How does a helix get a grip on the face of a β-sheet? The site on this copper chaperone from Methylococcales was made largely of strands, with greasy side chains lying beside amides, hydroxyls and carboxylates. A binder had to cover the greasy groups while compensating the polar ones for any water it displaced.

The target's sequence was: MELIVLKVTGMKCGGCEKSVEDQLAELVGVVSVNASHQTDSVDIQYDDSKVQLEQFHSCLAGLNYPSSLSESSR

The starting design, an 82-residue minibinder, was: MDFEEIKRMLESGEMDVEDAANHAKNNVIILVQKGKDEEALRMGSDQLEKLKEYAEENGFPPEKSKGFNAFIKILEIVAARS

Predicted starting complex, target first:
């Protein structure tokens, strides 16, 4: 079971957050998702035997939300 | 952002307490990604308690906050990783 935070820009309101959360939660292996448009972040708890990071990036790109690992905050 | 900056922005009104909780939660996740689970749990527990005190002092029930609930959940996940 893995935990990750992604930088996700383009979310403008709570409705955008919910859309992101709902779409990511549809992926098999995703346990929880929390999106925040004020922090430009999405954190995900997932089973890495069922879903991979690339699927998160692909899902978010399909929603037109660019994403990257949140290591730039260093 | 570090917790001192979070506190500064919270006190100045630039950030509300729910946003502060999300920022502190994300810092915990970053430490976990670096393999620093013990530090993440210690730091996160301390910061969560301080933010809950702030929220209660200002009339915000942290139990009903999306940001606080997410932070609590992340700390539970980190604690269970042993």
């Amino acid at each position: 079971m893995e935990l990750i935070v992604l930088k996700v820009t383009g979310m403008k309101c709570g409705g955008c957050e919910k859309s992101v959360e709902d779409q990511l939660a549809e992926l098999v292996g995703v346990v929880s998702v929390n999106a925040s448009h004020q922090t430009d972040s999405v954190d995900i708890q997932y089973d890495d035997s069922k879903v991979q990071l690339e699927q998160f990036h692909s899902c978010l790109a399909g929603l037109n939300y660019p994403s990257s690992l949140s290591e730039s905050s260093r | 952002m570090d917790f001192e900056e979070i506190k500064r922005m919270l006190e100045s009104g630039e950030m509300d307490v729910e946003d502060a909780a999300n920022h502190a939660k994300n810092n915990v996740i970053i430490l976990v990604q670096k393999g620093k689970d013990e530090e993440a749990l210690r730091m996160g527990s301390d910061q969560l308690e301080k933010l809950k005190e702030y929220a209660e002092e200002n009339g915000f029930p942290p139990e009903k906050s999306k940001g606080f609930n997410a932070f609590i959940k992340i700390l539970e996940i980190v604690a269970a990783r042993s």

All structures and effects on binding described here came from computational prediction, not from laboratory measurement.

At the start, the binder's helix 2 laid I29 across the target's L3, I4, V5 and D43, while binder N26 rested on target V5 and hydrogen-bonded to target S41. From helix 4, binder K66 formed salt bridges with the target's E17 and E21. A script chose substitutions in the binder, applying each set to the working design, meaning the best one found so far.

## Mutant 1: I29V, R81W

Following I29V and R81W, the complex showed impaired predicted binding. Valine, a carbon shorter than isoleucine, still covered the target's L3, I4 and V5 but no longer reached its D43. On helix 4, tryptophan spread over target M1, E2 and L3, where arginine had only grazed M1. That added coverage did not save the pair, and the starting design stayed.

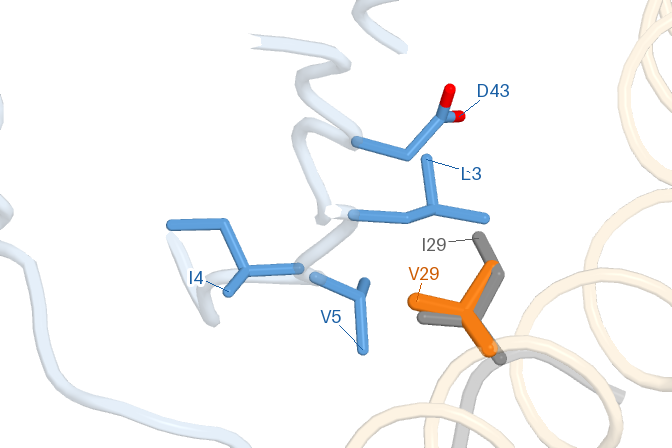
I29V beside target L3, I4, V5 and D43, with the old side chain gray, the new one orange and target residues blue. Throughout, dashed lines are the polar contacts of just the one model drawn; a bond that most other predictions lack is treated as absent in the text.

## Mutant 2: I29N, V78S

On this prediction, I29N with V78S made binding far weaker. The binder could not be placed reliably, leaving no new contacts to inspect. Both substitutions made hydrophobic side chains near target L3 polar, so a poorer match to that greasy patch was a plausible cause.

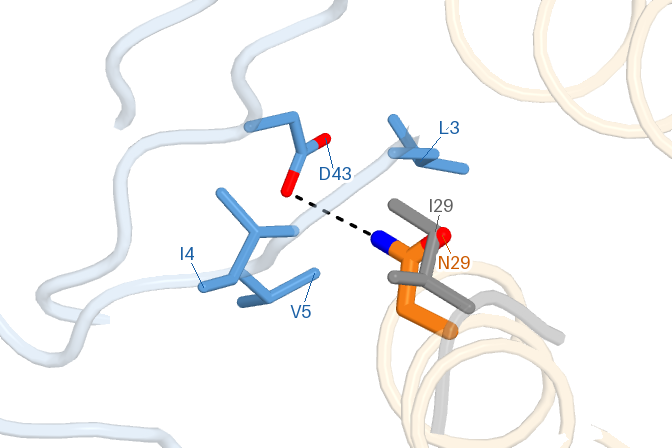
I29N with target L3, I4, V5 and D43.

## Mutant 3: N22Q, A70G, K73L

Judged against the working design, the N22Q, A70G and K73L mutant had a much looser predicted hold. Binder N22 and A70 had met target N34, and binder K73 had leaned on target S32; now no trustworthy arrangement emerged. Glycine may have destabilized helix 4, but the three effects could not be separated.

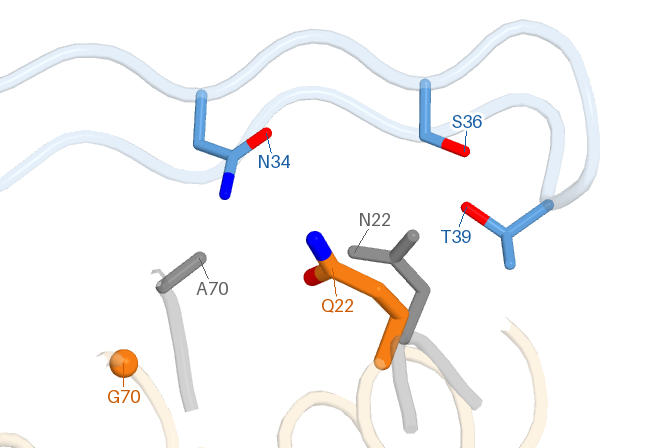
N22Q and A70G near target N34, S36 and T39.

## Mutant 4: D19E, I29T

D19E with I29T, versus the working design, was predicted to be roughly equivalent. Glutamate lay against target Q38, as aspartate had. Threonine, β-branched like isoleucine, kept the target's L3, I4 and V5 while losing its D43, which suggested that the same loss need not explain the first mutant. Neither substitution was kept.

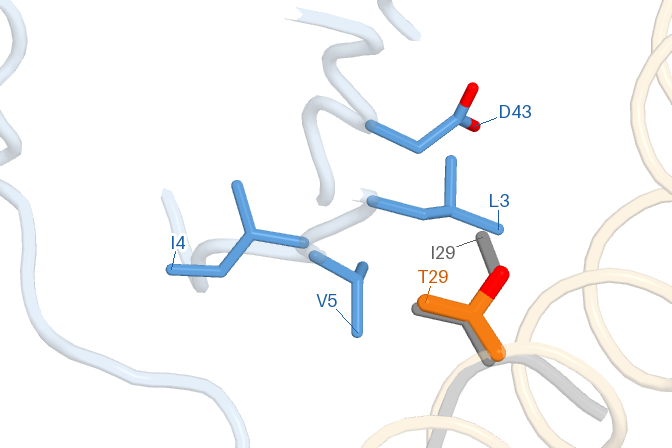
I29T against target L3, I4, V5 and D43.

## Mutant 5: D2L, D19V

With D2L and D19V present, the binder's modelled hold tightened. Valine took over the contact with target Q38, while loop position 2 made no lasting contact before or after. Binder N22 traded its hydrogen bond to target N34 for contact with target T39. Removing a carboxylate from the interface may have lowered the cost of shedding water, though neither substitution was tested alone. This became the working design.

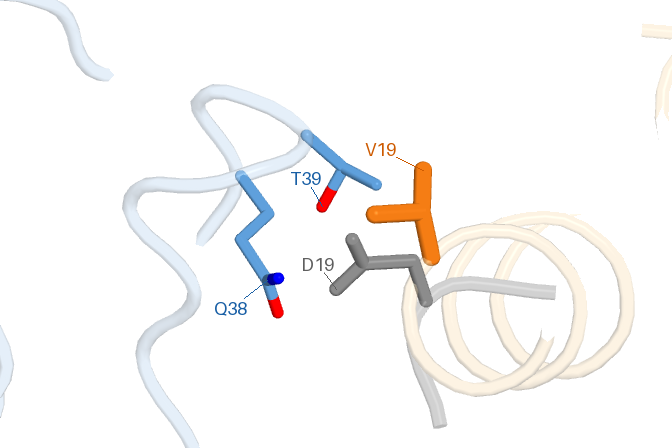
D19V beside target Q38 and T39.

## Mutant 6: V19D, N27K, Q33R

Relative to the working design, V19D, N27K and Q33R greatly weakened the predicted association. No dependable complex was obtained. Aspartate returned to the position facing target Q38, and helix 2 gained two positive charges, one where glutamine had skimmed the target's hydrophobic L3 and I4. Any of these charges might have been unwelcome.

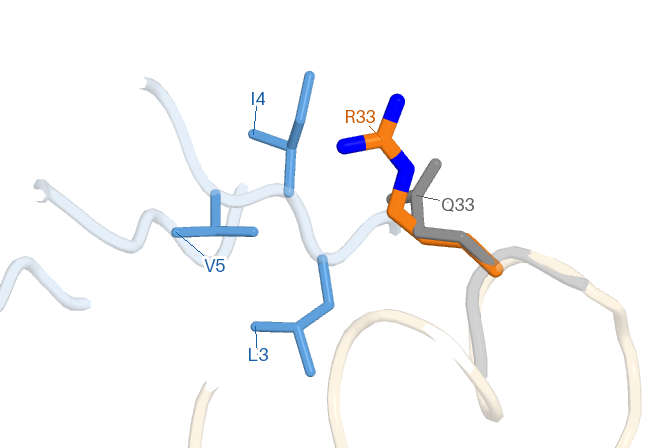
Q33R, laid onto the earlier design's pose, with target L3, I4 and V5.

## Mutant 7: A21I, A70S

After A21I and A70S, the complex showed poorer computed binding. Position 21 remained out of steady contact, and serine only brushed target N34, where alanine had sat snugly. Binder K66 also lost its salt bridge to target E17 and its hydrogen bonds to the target's N34 and A35 backbone, perhaps because helix 4 had shifted.

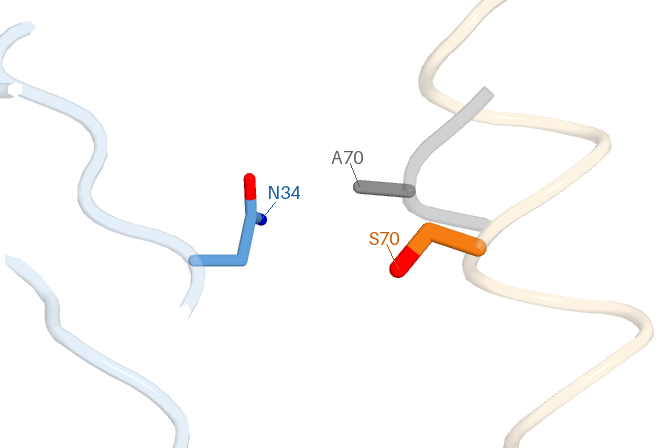
A70S next to target N34.

## Mutant 8: N22A, I77V

By prediction, N22A and I77V left binding about the same. Alanine gave up most of the contact with target T39, while valine kept target Q45 and added target L3. Binder K66 lost its hydrogen bond to target N34. These changes were apparently minor or offsetting, and the pair was not retained.

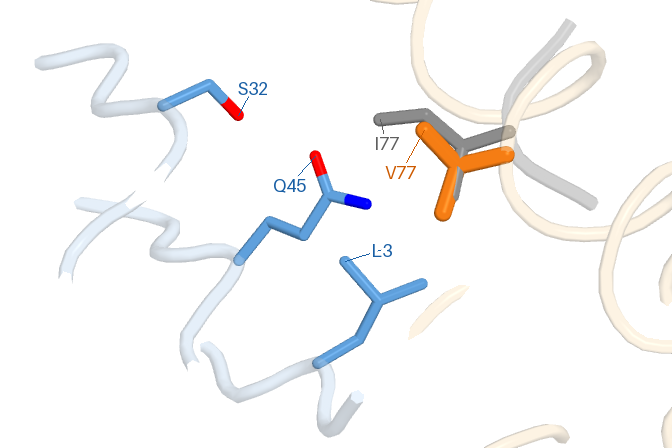
I77V among target L3, S32 and Q45.

## Mutant 9: I30P, Q33S

Compared with the working design, the I30P and Q33S mutant had a looser modelled hold. Serine gained a hydrogen bond to the backbone of target L3, while proline lost isoleucine's light touch on target V5. Proline lacks the backbone NH that a helix uses, so strain in helix 2 may have outweighed the new bond.

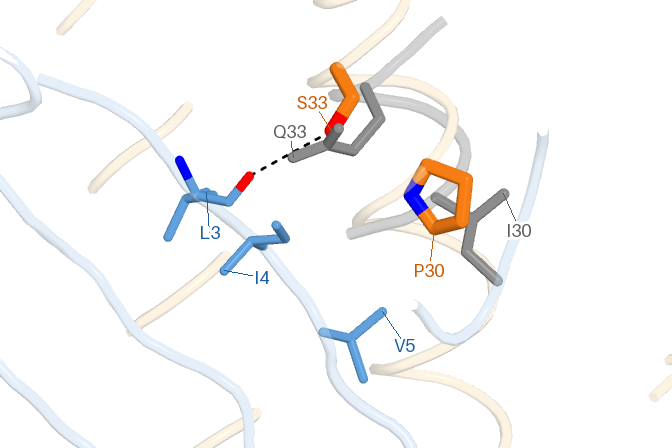
I30P and Q33S alongside target L3, I4 and V5.

## Mutant 10: V19T, N26E, I74L

V19T, N26E and I74L together came out far weaker than the working design in prediction. Threonine still met target Q38, and leucine still met target L3. Glutamate hydrogen-bonded to the target's T39 and S41 but gave up asparagine's contact with its V5. It also brought negative charge near target D43, a likely penalty despite those bonds.

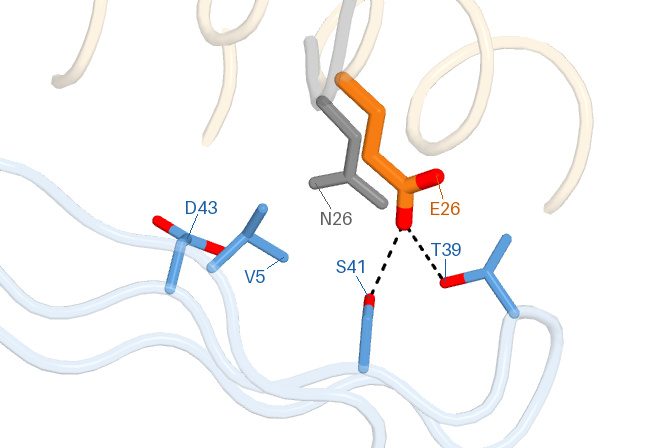
N26E with target V5, T39, S41 and D43.

## Mutant 11: K66V, I74V

Once K66V and I74V were present, the predicted hold loosened. Short, uncharged valine could not replace lysine's salt bridges to the target's E17 and E21, or its hydrogen bonds to the target's N34 and A35 backbone. At position 74, valine scarcely reached target L3. A new salt bridge from binder R81 to target E2 evidently did not compensate.

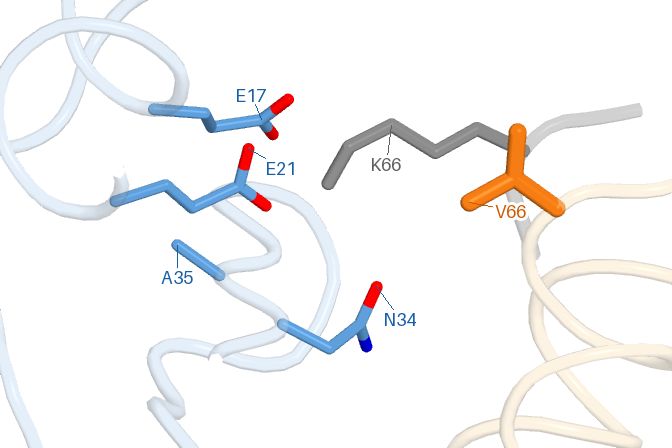
K66V with target E17, E21, N34 and A35.

## Mutant 12: N26T, I29V, K66T

Relative to the working design, N26T, I29V and K66T sharply weakened the computed association. Binder T26 still lay on target V5 but lacked the hydrogen bond to target S41, binder V29 fell short of target D43, and binder T66 found no regular partner. Each substitution removed something, so the damage may have been cumulative.

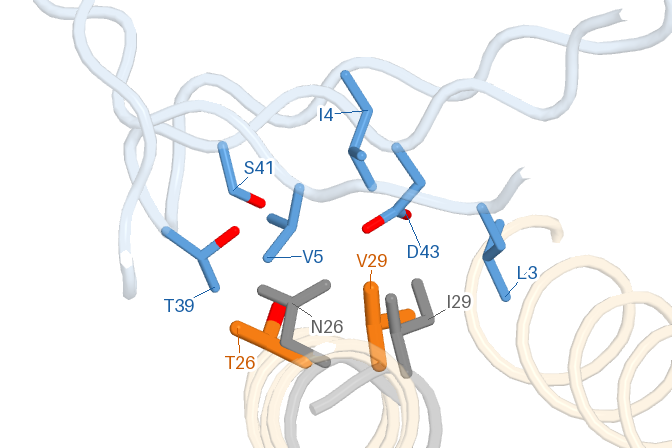
I29V and N26T facing target L3, I4, V5, T39, S41 and D43.

## Mutant 13: N26Q, K66P

Following N26Q and K66P, predicted binding was severely impaired. Glutamine offered the same amide on a longer arm, yet made only glancing contact with the target's V5, T39 and S41, hinting that reach mattered. Proline erased lysine's polar network and may also have distorted helix 4.

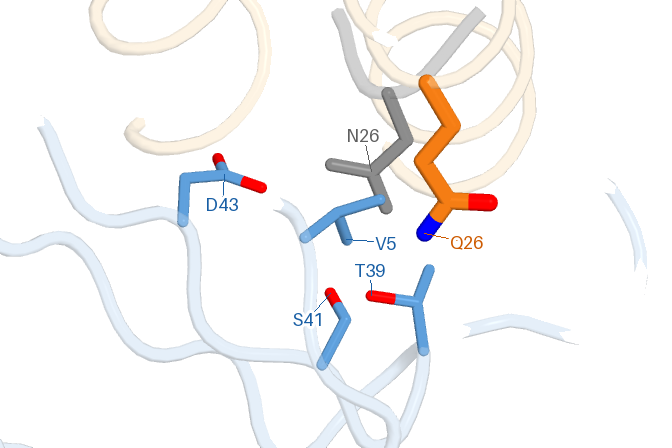
N26Q near target V5, T39, S41 and D43.

## Mutant 14: N26W, I77D

On this prediction, N26W with I77D made binding much weaker. The binder's placement became uncertain, so only the old contacts offered clues. An indole was probably too bulky for asparagine's place by target V5 and S41, and aspartate put a charge where isoleucine had rested on target Q45.

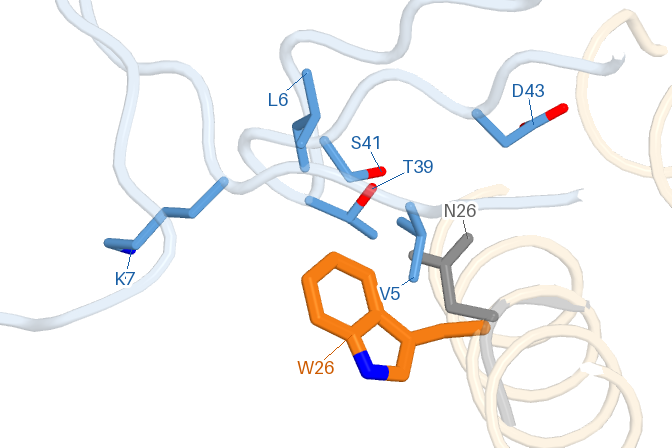
N26W, laid onto the earlier design's pose, with target V5, L6, K7, T39, S41 and D43.

## Mutant 15: V19D, A70S

Judged against the working design, the V19D and A70S mutant's expected hold was looser. Aspartate only skirted the target's Q38 and T39, whereas valine had sat against Q38. Serine this time kept contact with target N34 and added a hydrogen bond to it. Each substitution had appeared in an earlier unsuccessful mutant, so either could have been responsible.

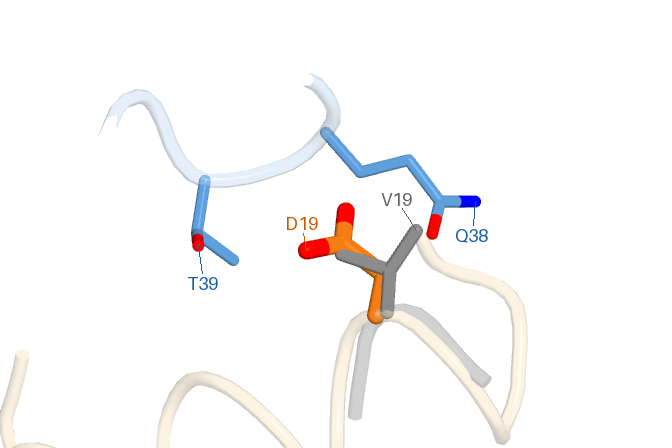
V19D beside target Q38 and T39.

## Mutant 16: D37V, I77V, R81M

D37V, I77V and R81M, versus the working design, gave stronger predicted binding. Methionine settled on target L3, whereas arginine had merely grazed target M1. Binder V77 preserved the contact with target Q45, and position 37, on helix 3, had no consistent target partner either way. Better hydrophobic cover of L3 was a reasonable explanation, though R81M was never isolated. All three substitutions entered the working design.

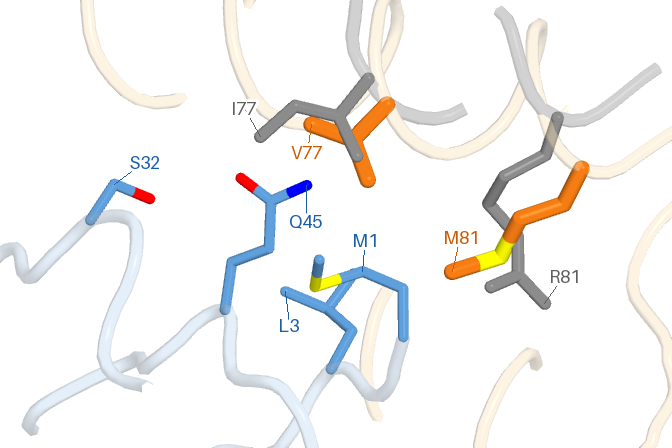
I77V and R81M with target M1, L3, S32 and Q45.

## Mutant 17: K25R, N26D

With K25R and N26D in place, the modelled hold loosened greatly. Arginine kept lysine's salt bridge to target D43 and added contact with target N34. Aspartate kept the hydrogen bond to target S41 but lost target V5. Since aspartate is nearly asparagine's shape, its charge, close to target D43, was the natural suspect.

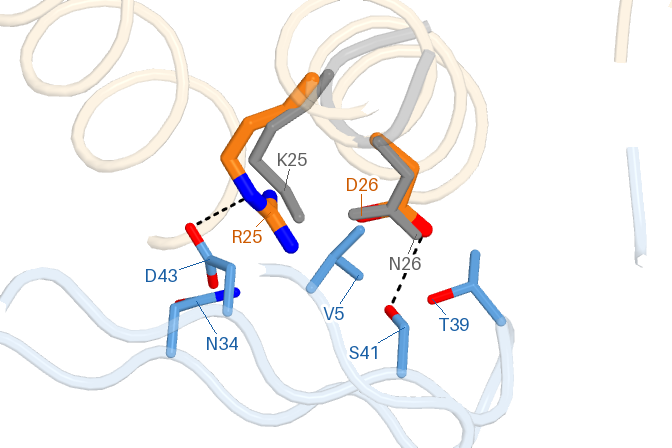
N26D and K25R among target V5, N34, T39, S41 and D43.

## Mutant 18: N26S, A70L

Relative to the working design, N26S and A70L weakened the predicted association by a wide margin. Serine hardly reached asparagine's partners, target V5 and S41. Leucine stayed on target N34, but binder K66 lost its links to the target's E17, E21 and N34, possibly through crowding. Neither substitution was kept.

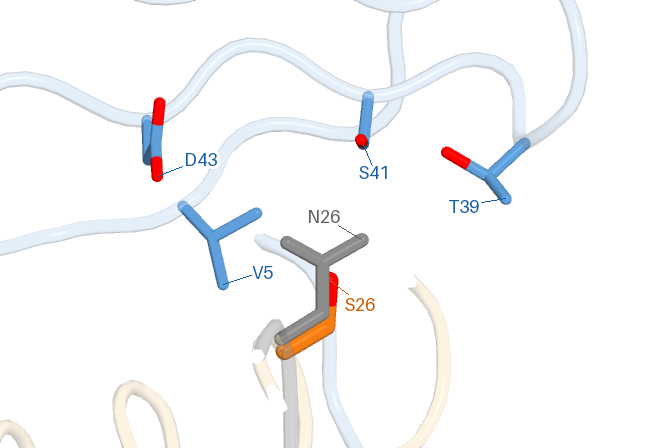
N26S facing target V5, T39, S41 and D43.

## What the predictions favored

The best design was mutant 16, which carried D2L, D19V, D37V, I77V and R81M and was predicted to bind far better than the start. Its sequence was: MLFEEIKRMLESGEMDVEVAANHAKNNVIILVQKGKVEEALRMGSDQLEKLKEYAEENGFPPEKSKGFNAFIKILEVVAAMS

Its interface was modelled with confidence. There, binder L2 lay against target R74, and binder I30 against the target's V5, E71 and S72.

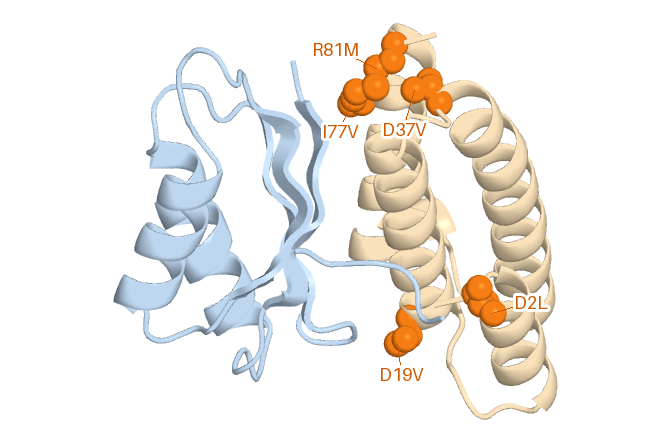
The whole final complex, with the target pale blue, the binder pale orange and side chains that differ from the start as orange spheres.

The predictions favored a binder that matched each patch of the site in kind. On helix 2, that meant asparagine at 26, a neutral amide able to touch target V5 while hydrogen-bonding to target S41. Every replacement, whether shorter, longer or acidic, accompanied a large predicted loss, although always alongside other substitutions. On helix 4, it meant lysine at 66, long and positive enough to engage the target's E17 and E21, with a small alanine nearby at 70.

Around these, the favored binder covered the target's L3, I4 and V5 with hydrophobic side chains at 29, 30, 74 and 81, and paired lysine at 25 with target D43. It set valine at 19 against target Q38 and a branched hydrophobic residue at 77 against target Q45. Allowing for substitutions having come in groups, the predictions argued against aspartate at 19, asparagine at 29, proline in the contacting helices, and trading a well-fitted side chain for an extra hydrogen bond.